# Editing a minibinder against a PemK/MazF family toxin

The target was a PemK/MazF family toxin from a type II toxin-antitoxin system of DPANN archaea, possibly one domain of the full protein.

Target sequence: MIKGEVWLVEFPFADGHEQIGTRPVIIIADTKVNICIVVPLTSNLQALRFPYTIEINPSRKNGLREISVALIFQVRAIDKKRLIKKLGKIEMNVLKEIDLMLKNLLDI

The site ran from the target's loop around F13, across its F73 to A77 segment, to its F50/P51/Y52 patch on one side and its C-terminal residues around D107. The 76-residue minibinder met this surface with strands 3 and 4, helix 1 and the loop after that helix.

Starting binder: MKKVVVKRKNGNYRILEVKIEPIEGNPDYVKIIFKDTIIKDDGSEYTDTDFVIAKKSKADKIVDLNLEFVKFDWSN

All structures and binding outcomes here were in silico predictions, and none was measured. Each mutant was built on and compared with the best design so far, called the parent. Residues belong to the binder unless marked as the target's.

## 1. F34Q and E68S

F34, on strand 3, lay against target R76, while E68, on helix 1, rested on target F50. In the prediction, changing both seemed to hurt, and the mutant was dropped.

S68 still touched target F50, but Q34 only grazed target R76, which also lost its hydrogen bond from N66. An aromatic ring is a good partner for arginine's flat, charged end, so losing it was a plausible cause, although E68S may have contributed.

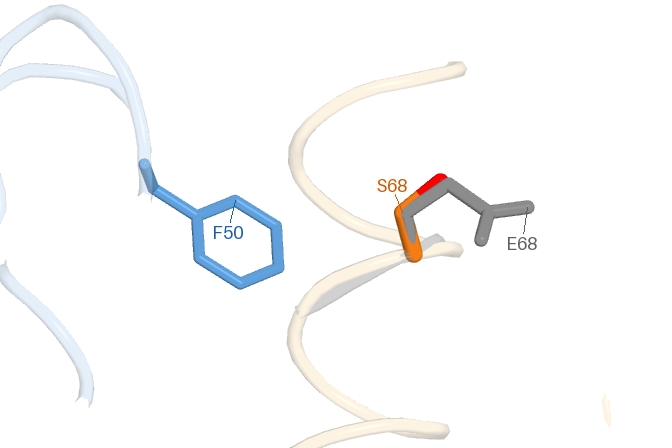
E68S beside target F50, with the old side chain gray, the new one orange and target residues blue. Dashes in these pictures mark polar contacts in a single prediction; the text follows the consensus of the predictions, so the two can differ.

## 2. D42L and Y46F

Neither D42, in a loop, nor Y46, on strand 4, had a steady contact with the target. The binder bearing both edits was predicted to underperform the parent badly and was discarded.

No reliable pose emerged, so contacts could not explain the loss. Aspartate often stabilizes turns, and leucine may have upset this one.

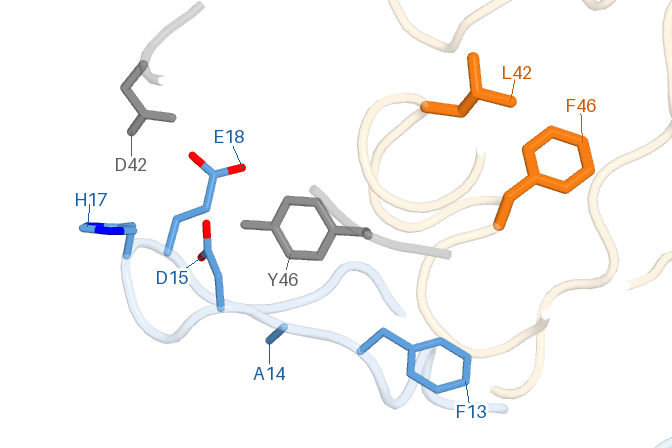
Y46F and D42L overlaid on the parent's pose, near target F13, A14, D15, H17 and E18.

## 3. F34Y and T49Y

F34 leaned on target R76, and T49, on strand 4, had no regular partner. In this binder, the two tyrosines left predicted binding about the same, so the parent stayed.

Y34 kept the contact with target R76, Y49 just brushed target R82, and N66 settled against target F73 and Q74. The result fit the idea that position 34 needed a ring, with or without a hydroxyl.

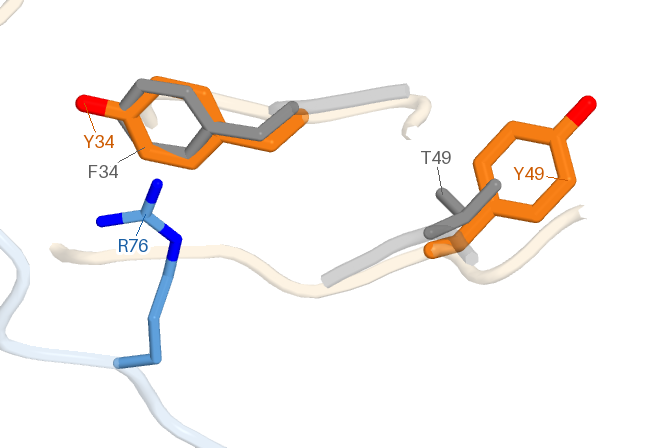
F34Y and T49Y, shown with target R76.

## 4. E45N and Y46F

These strand 4 neighbors both lacked lasting target contacts. Introduced together, E45N and Y46F were a neutral change for predicted binding and were not kept.

N45 stayed out of the interface, while F46 reached target P12 and F13 without evident benefit. Since Y46F was tolerated here, D42L became the likelier culprit in mutant 2.

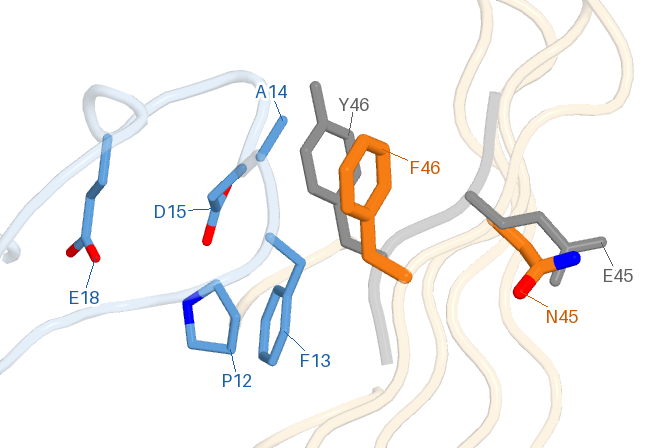
Y46F and E45N near target P12, F13, A14, D15 and E18.

## 5. S44K and F69W

S44, on strand 4, made no steady contact, whereas F69, on helix 1, sat among target A47, F50, L71, F73 and Q74. Following these edits, the binder was expected to bind more tightly, and it became the new parent.

W69 kept the same neighbors, and K44 found none. Nearby, W74 gained contacts with target N44, Q46 and A47, while E68 eased away from target F50. The larger indole probably filled this mostly hydrophobic pocket better, although no mutant separated it from S44K.

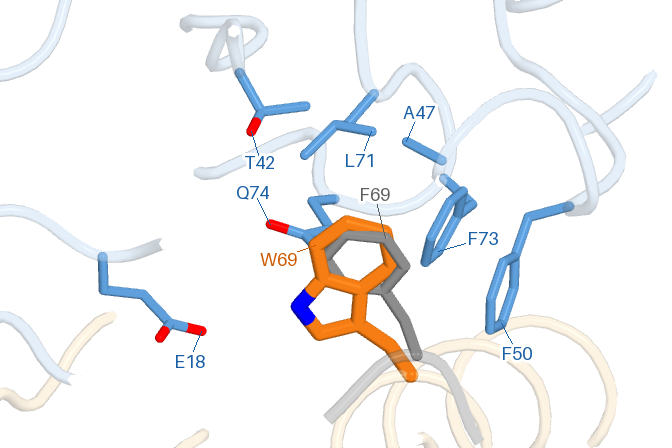
F69W among target T42, A47, F50, L71, F73 and Q74.

## 6. D48M and D50S

Both aspartates lay on strand 4. D48 touched target P12 and F13 and formed a salt bridge with target R82, while D50 formed one with target R76. The double change seemed to help predicted binding, and both edits were carried forward.

M48 nestled among target F11, P12, F13, I78 and R82, and S50 hydrogen-bonded to target R76. Elsewhere, R14 reached target F13, I38 reached target I20, and Y29 bonded to the backbone of target D107.

Despite the arginine beside it, the pocket at position 48 was largely nonpolar. Methionine likely filled it without the cost of stripping water from a carboxylate, while serine preserved a polar link. The credit belonged to the pair.

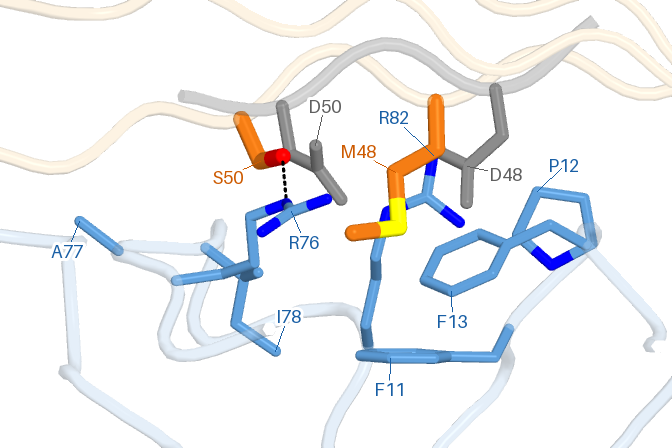
D48M and D50S with target F11, P12, F13, R76, I78 and R82.

## 7. Y46D and V52T

On the parent's strand 4, Y46 now touched target I20 and V52 touched target L106. The binder bearing Y46D and V52T underperformed the parent in the prediction and was set aside.

D46 lay against target P12 instead, T52 shifted to target V75, and I38 lost target I20. Both edits brought polar groups to nonpolar surfaces, so either could have been costly.

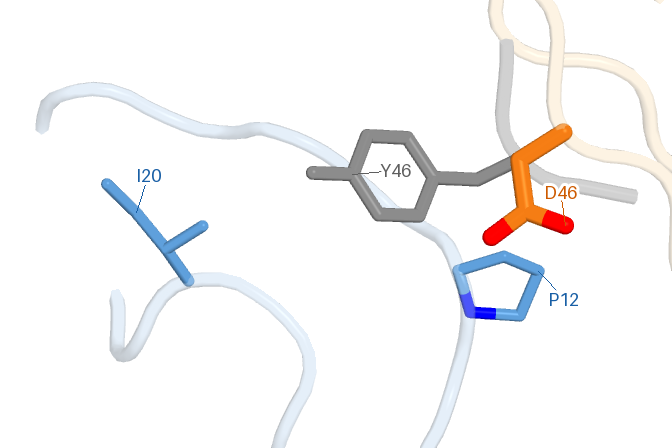
Y46D with target P12 and I20.

## 8. D36E and E68A

D36, on strand 3, rested against target F13, and E68 by now only skimmed target F50. In this binder, the two edits reduced predicted binding, so neither was kept.

E36 still touched target F13, and A68 sat against target F50. However, I38 and Y46 lost target I20, Y29 lost its hydrogen bond, and R14 came close to the like-charged target R23. The longer acid may have disturbed the sheet's fit, though E68A could not be excluded.

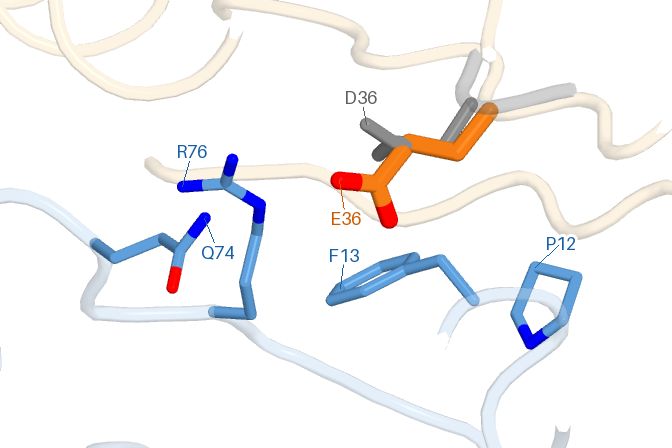
D36E near target P12, F13, Q74 and R76.

## 9. D36E and I38L

Both strand 3 residues touched target F13, and I38 also reached target I20. Introduced into the parent, the edits were a setback for predicted binding and were dropped.

Both new side chains stayed on target F13, but L38 missed target I20. Leucine generally suits strands less well than isoleucine, yet D36E was also suspect, having now featured in two losses.

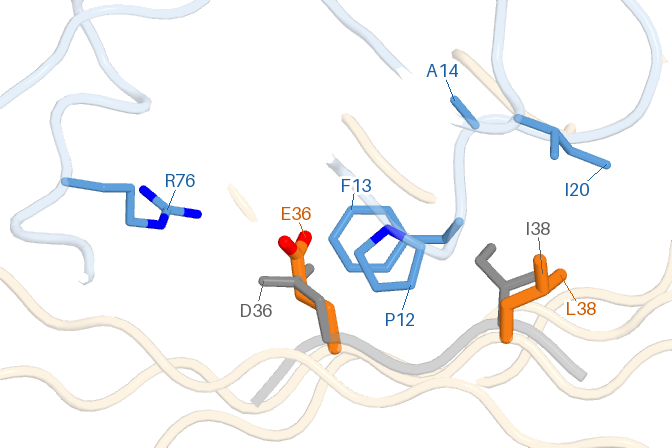
I38L and D36E with target P12, F13, A14, I20 and R76.

## 10. D36E and V52T

This mutant changed D36, next to target F13, and V52, next to target L106. Following these edits, the binder was expected to bind less tightly, and the parent remained.

E36 gained a salt bridge with target R76, while T52 again traded target L106 for target V75. The new charge pair was not enough. D36E had lost with three different partners, suggesting that the shorter aspartate fit better, although V52T had a poor showing of its own.

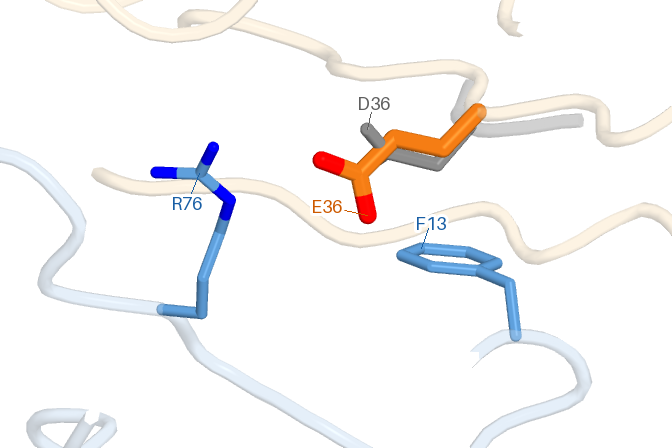
D36E with target F13 and R76.

## 11. M48Q and L65F

M48 filled the pocket around target F11 and I78, and L65, on helix 1, lay on target P51, Y52 and F73. The change seemed to hurt in the prediction and was not adopted.

Q48 hydrogen-bonded to target R82 and the backbone of target E10, but gave up target P12, F13 and I78. F65 kept leucine's partners. Polar bonds probably could not replace the lost hydrophobic packing, though the bulkier F65 may also have mattered.

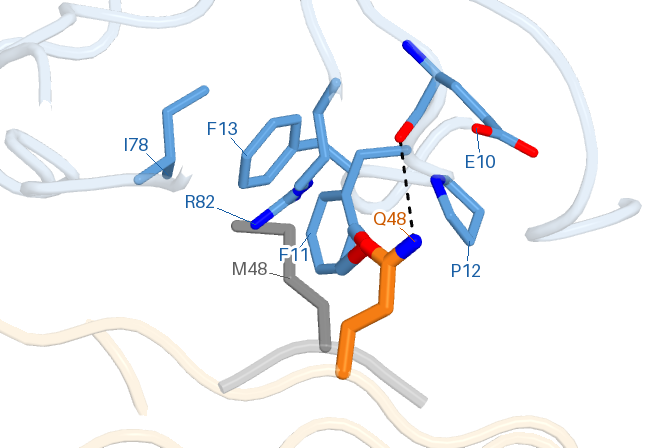
M48Q among target E10, F11, P12, F13, I78 and R82.

## 12. F51V and N66Q

F51, on strand 4, packed against target A77 and shared a backbone hydrogen bond with it. N66, on helix 1, bonded to target R76 and the backbone of target F73. The binder bearing both edits was predicted to fall far below the parent and was discarded.

V51 kept the backbone bond but lost the packing. Q66 kept asparagine's bonds, yet F34 came off target R76, and I38 and Y46 came off target I20. Removing a large ring while lengthening a central side chain may have unsettled the wider interface.

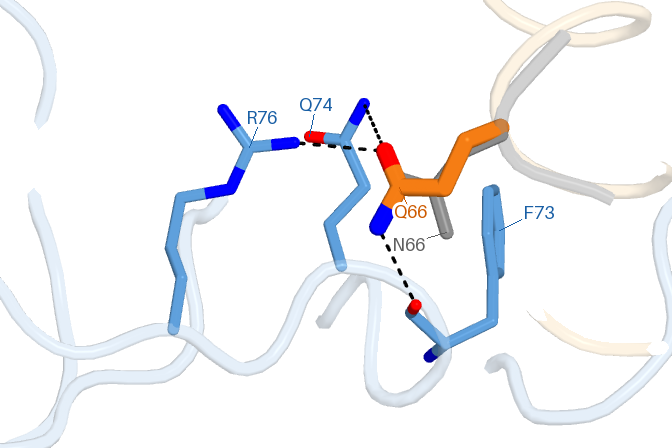
N66Q with target F73, Q74 and R76.

## 13. R8W and K55H

R8, on strand 1, hardly reached target G16. K55, on strand 4, made a backbone bond with target L106 and a salt bridge with target D107. In this binder, the edits did not appreciably alter predicted binding, so the parent stayed.

W8 remained peripheral. H55 lost the salt bridge but kept the backbone bond and still lay against target D107, suggesting that this charge pair was dispensable.

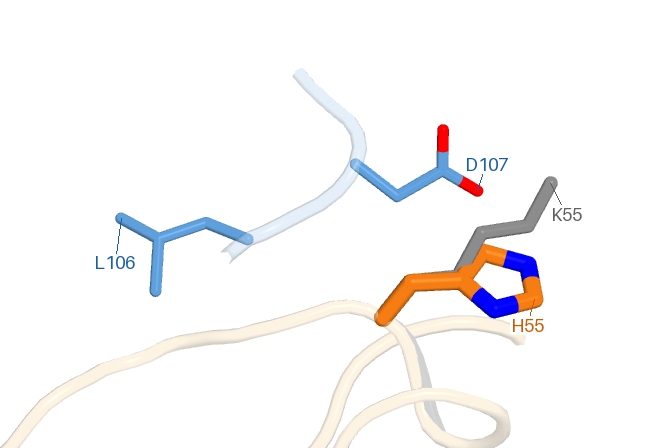
K55H beside target L106 and D107.

## 14. M48L and N66Q

M48 extended into its pocket as far as target I78, and N66 bridged target F73 and R76. Introduced together, the edits were a setback for predicted binding and were dropped.

L48 kept the other pocket contacts but, like Q48, missed target I78. Q66 again preserved its hydrogen bonds. Methionine's reach and flexibility may have mattered beyond its hydrophobicity, but N66Q had also appeared in an earlier loss, so the blame stayed uncertain.

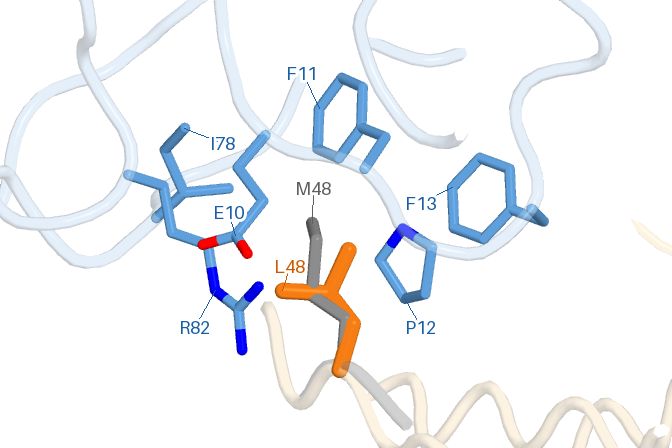
M48L among target E10, F11, P12, F13, I78 and R82.

## 15. R14N and K58P

R14, on strand 2, touched target F13. K58, on helix 1, bonded to the backbone of target N104 and lay along target L105 and D107. Following these edits, the binder was expected to bind far less tightly, and it was discarded.

The prediction yielded no dependable pose. Proline lacks a backbone NH and could not offer lysine's side-chain bond, so it may have distorted the helix while removing its contacts.

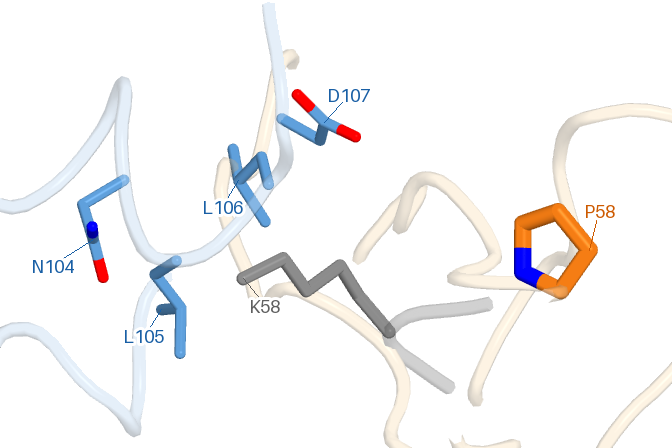
K58P overlaid on the parent's pose, beside target N104, L105, L106 and D107.

## 16. F34E and F72V

F34 covered target R76, and F72, in the loop after helix 1, touched target Q46, R49 and F50. The change seemed to hurt predicted binding, and the parent was retained.

The binder shifted on the target. E34 formed a salt bridge with target R76, while V72 held only target F50. As in mutant 1, losing the ring at position 34 accompanied a decline, though the shrunken contact at position 72 could equally have explained it.

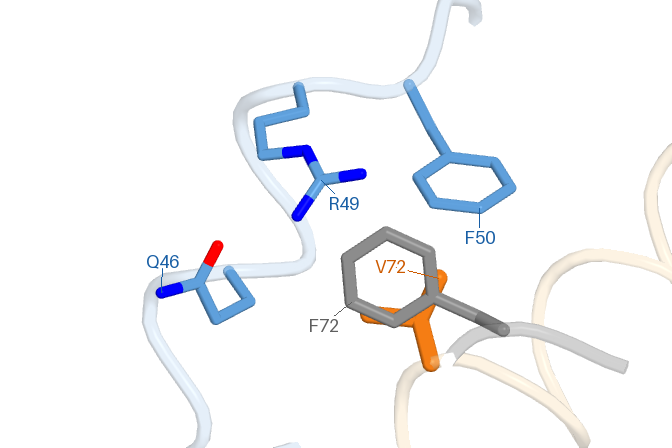
F72V with target Q46, R49 and F50.

## 17. I38V and K58R

I38 touched target F13 and I20, and K58 bonded to the end of the target's last helix at N104. The binder bearing I38V and K58R performed like the parent in the prediction and did not replace it.

V38 lost target I20. R58 lost the hydrogen bond and lay against target L106 and D107. Neither lost contact looked essential, which pointed toward backbone distortion in mutant 15 and weakened the case against I38L in mutant 9.

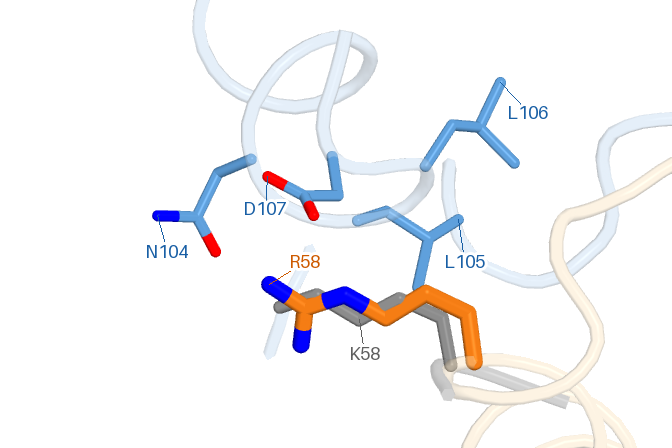
K58R with target N104, L105, L106 and D107.

## 18. R14N and S75G

R14 rested on target F13, while S75, in the C-terminal loop, had no steady partner. In this binder, the edits left predicted binding essentially unchanged and were not kept.

N14 touched target A14 instead, and G75 stayed clear of the target. With R14N tolerated here, K58P was the probable cause of the collapse in mutant 15.

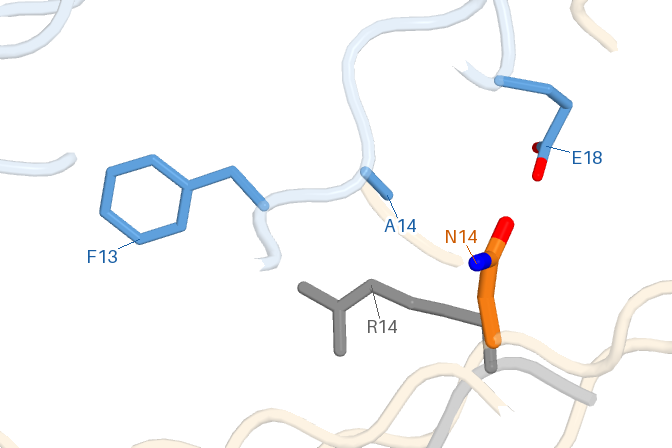
R14N near target F13, A14 and E18.

## The best design and what the target wants

The best design was mutant 6, carrying S44K, D48M, D50S and F69W. It was predicted to bind far better than the start, with a confidently modelled interface.

Final binder: MKKVVVKRKNGNYRILEVKIEPIEGNPDYVKIIFKDTIIKDDGKEYTMTSFVIAKKSKADKIVDLNLEWVKFDWSN

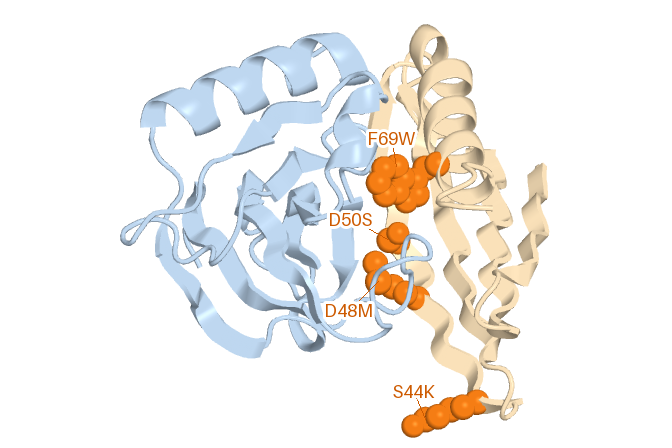
The final complex, with the target pale blue, the binder pale orange and side chains that differ from the start as orange spheres.

The predictions favored two well-filled hydrophobic pockets: methionine at position 48, reaching past target F11 and F13 to target I78, and tryptophan at position 69, against target F50, L71 and F73. Between them, target R76 was best met by an aromatic ring at 34, a small serine at 50 and asparagine at 66. The favored designs also kept the short D36, aromatics at 46, 51 and 72, nonpolar V52 and L65, and backbone bonds to target A77 and L106. Because edits always came in pairs, these individual preferences remained inferences.

Positions 8, 14, 45, 49, 55 and 75 tolerated the changes tried, as did I38V and K58R. The predictions argued against proline at 58, leucine in the loop at 42, longer side chains at 36 and 66, and polar replacements at 34, 48 or 52, even where these added a salt bridge or hydrogen bond.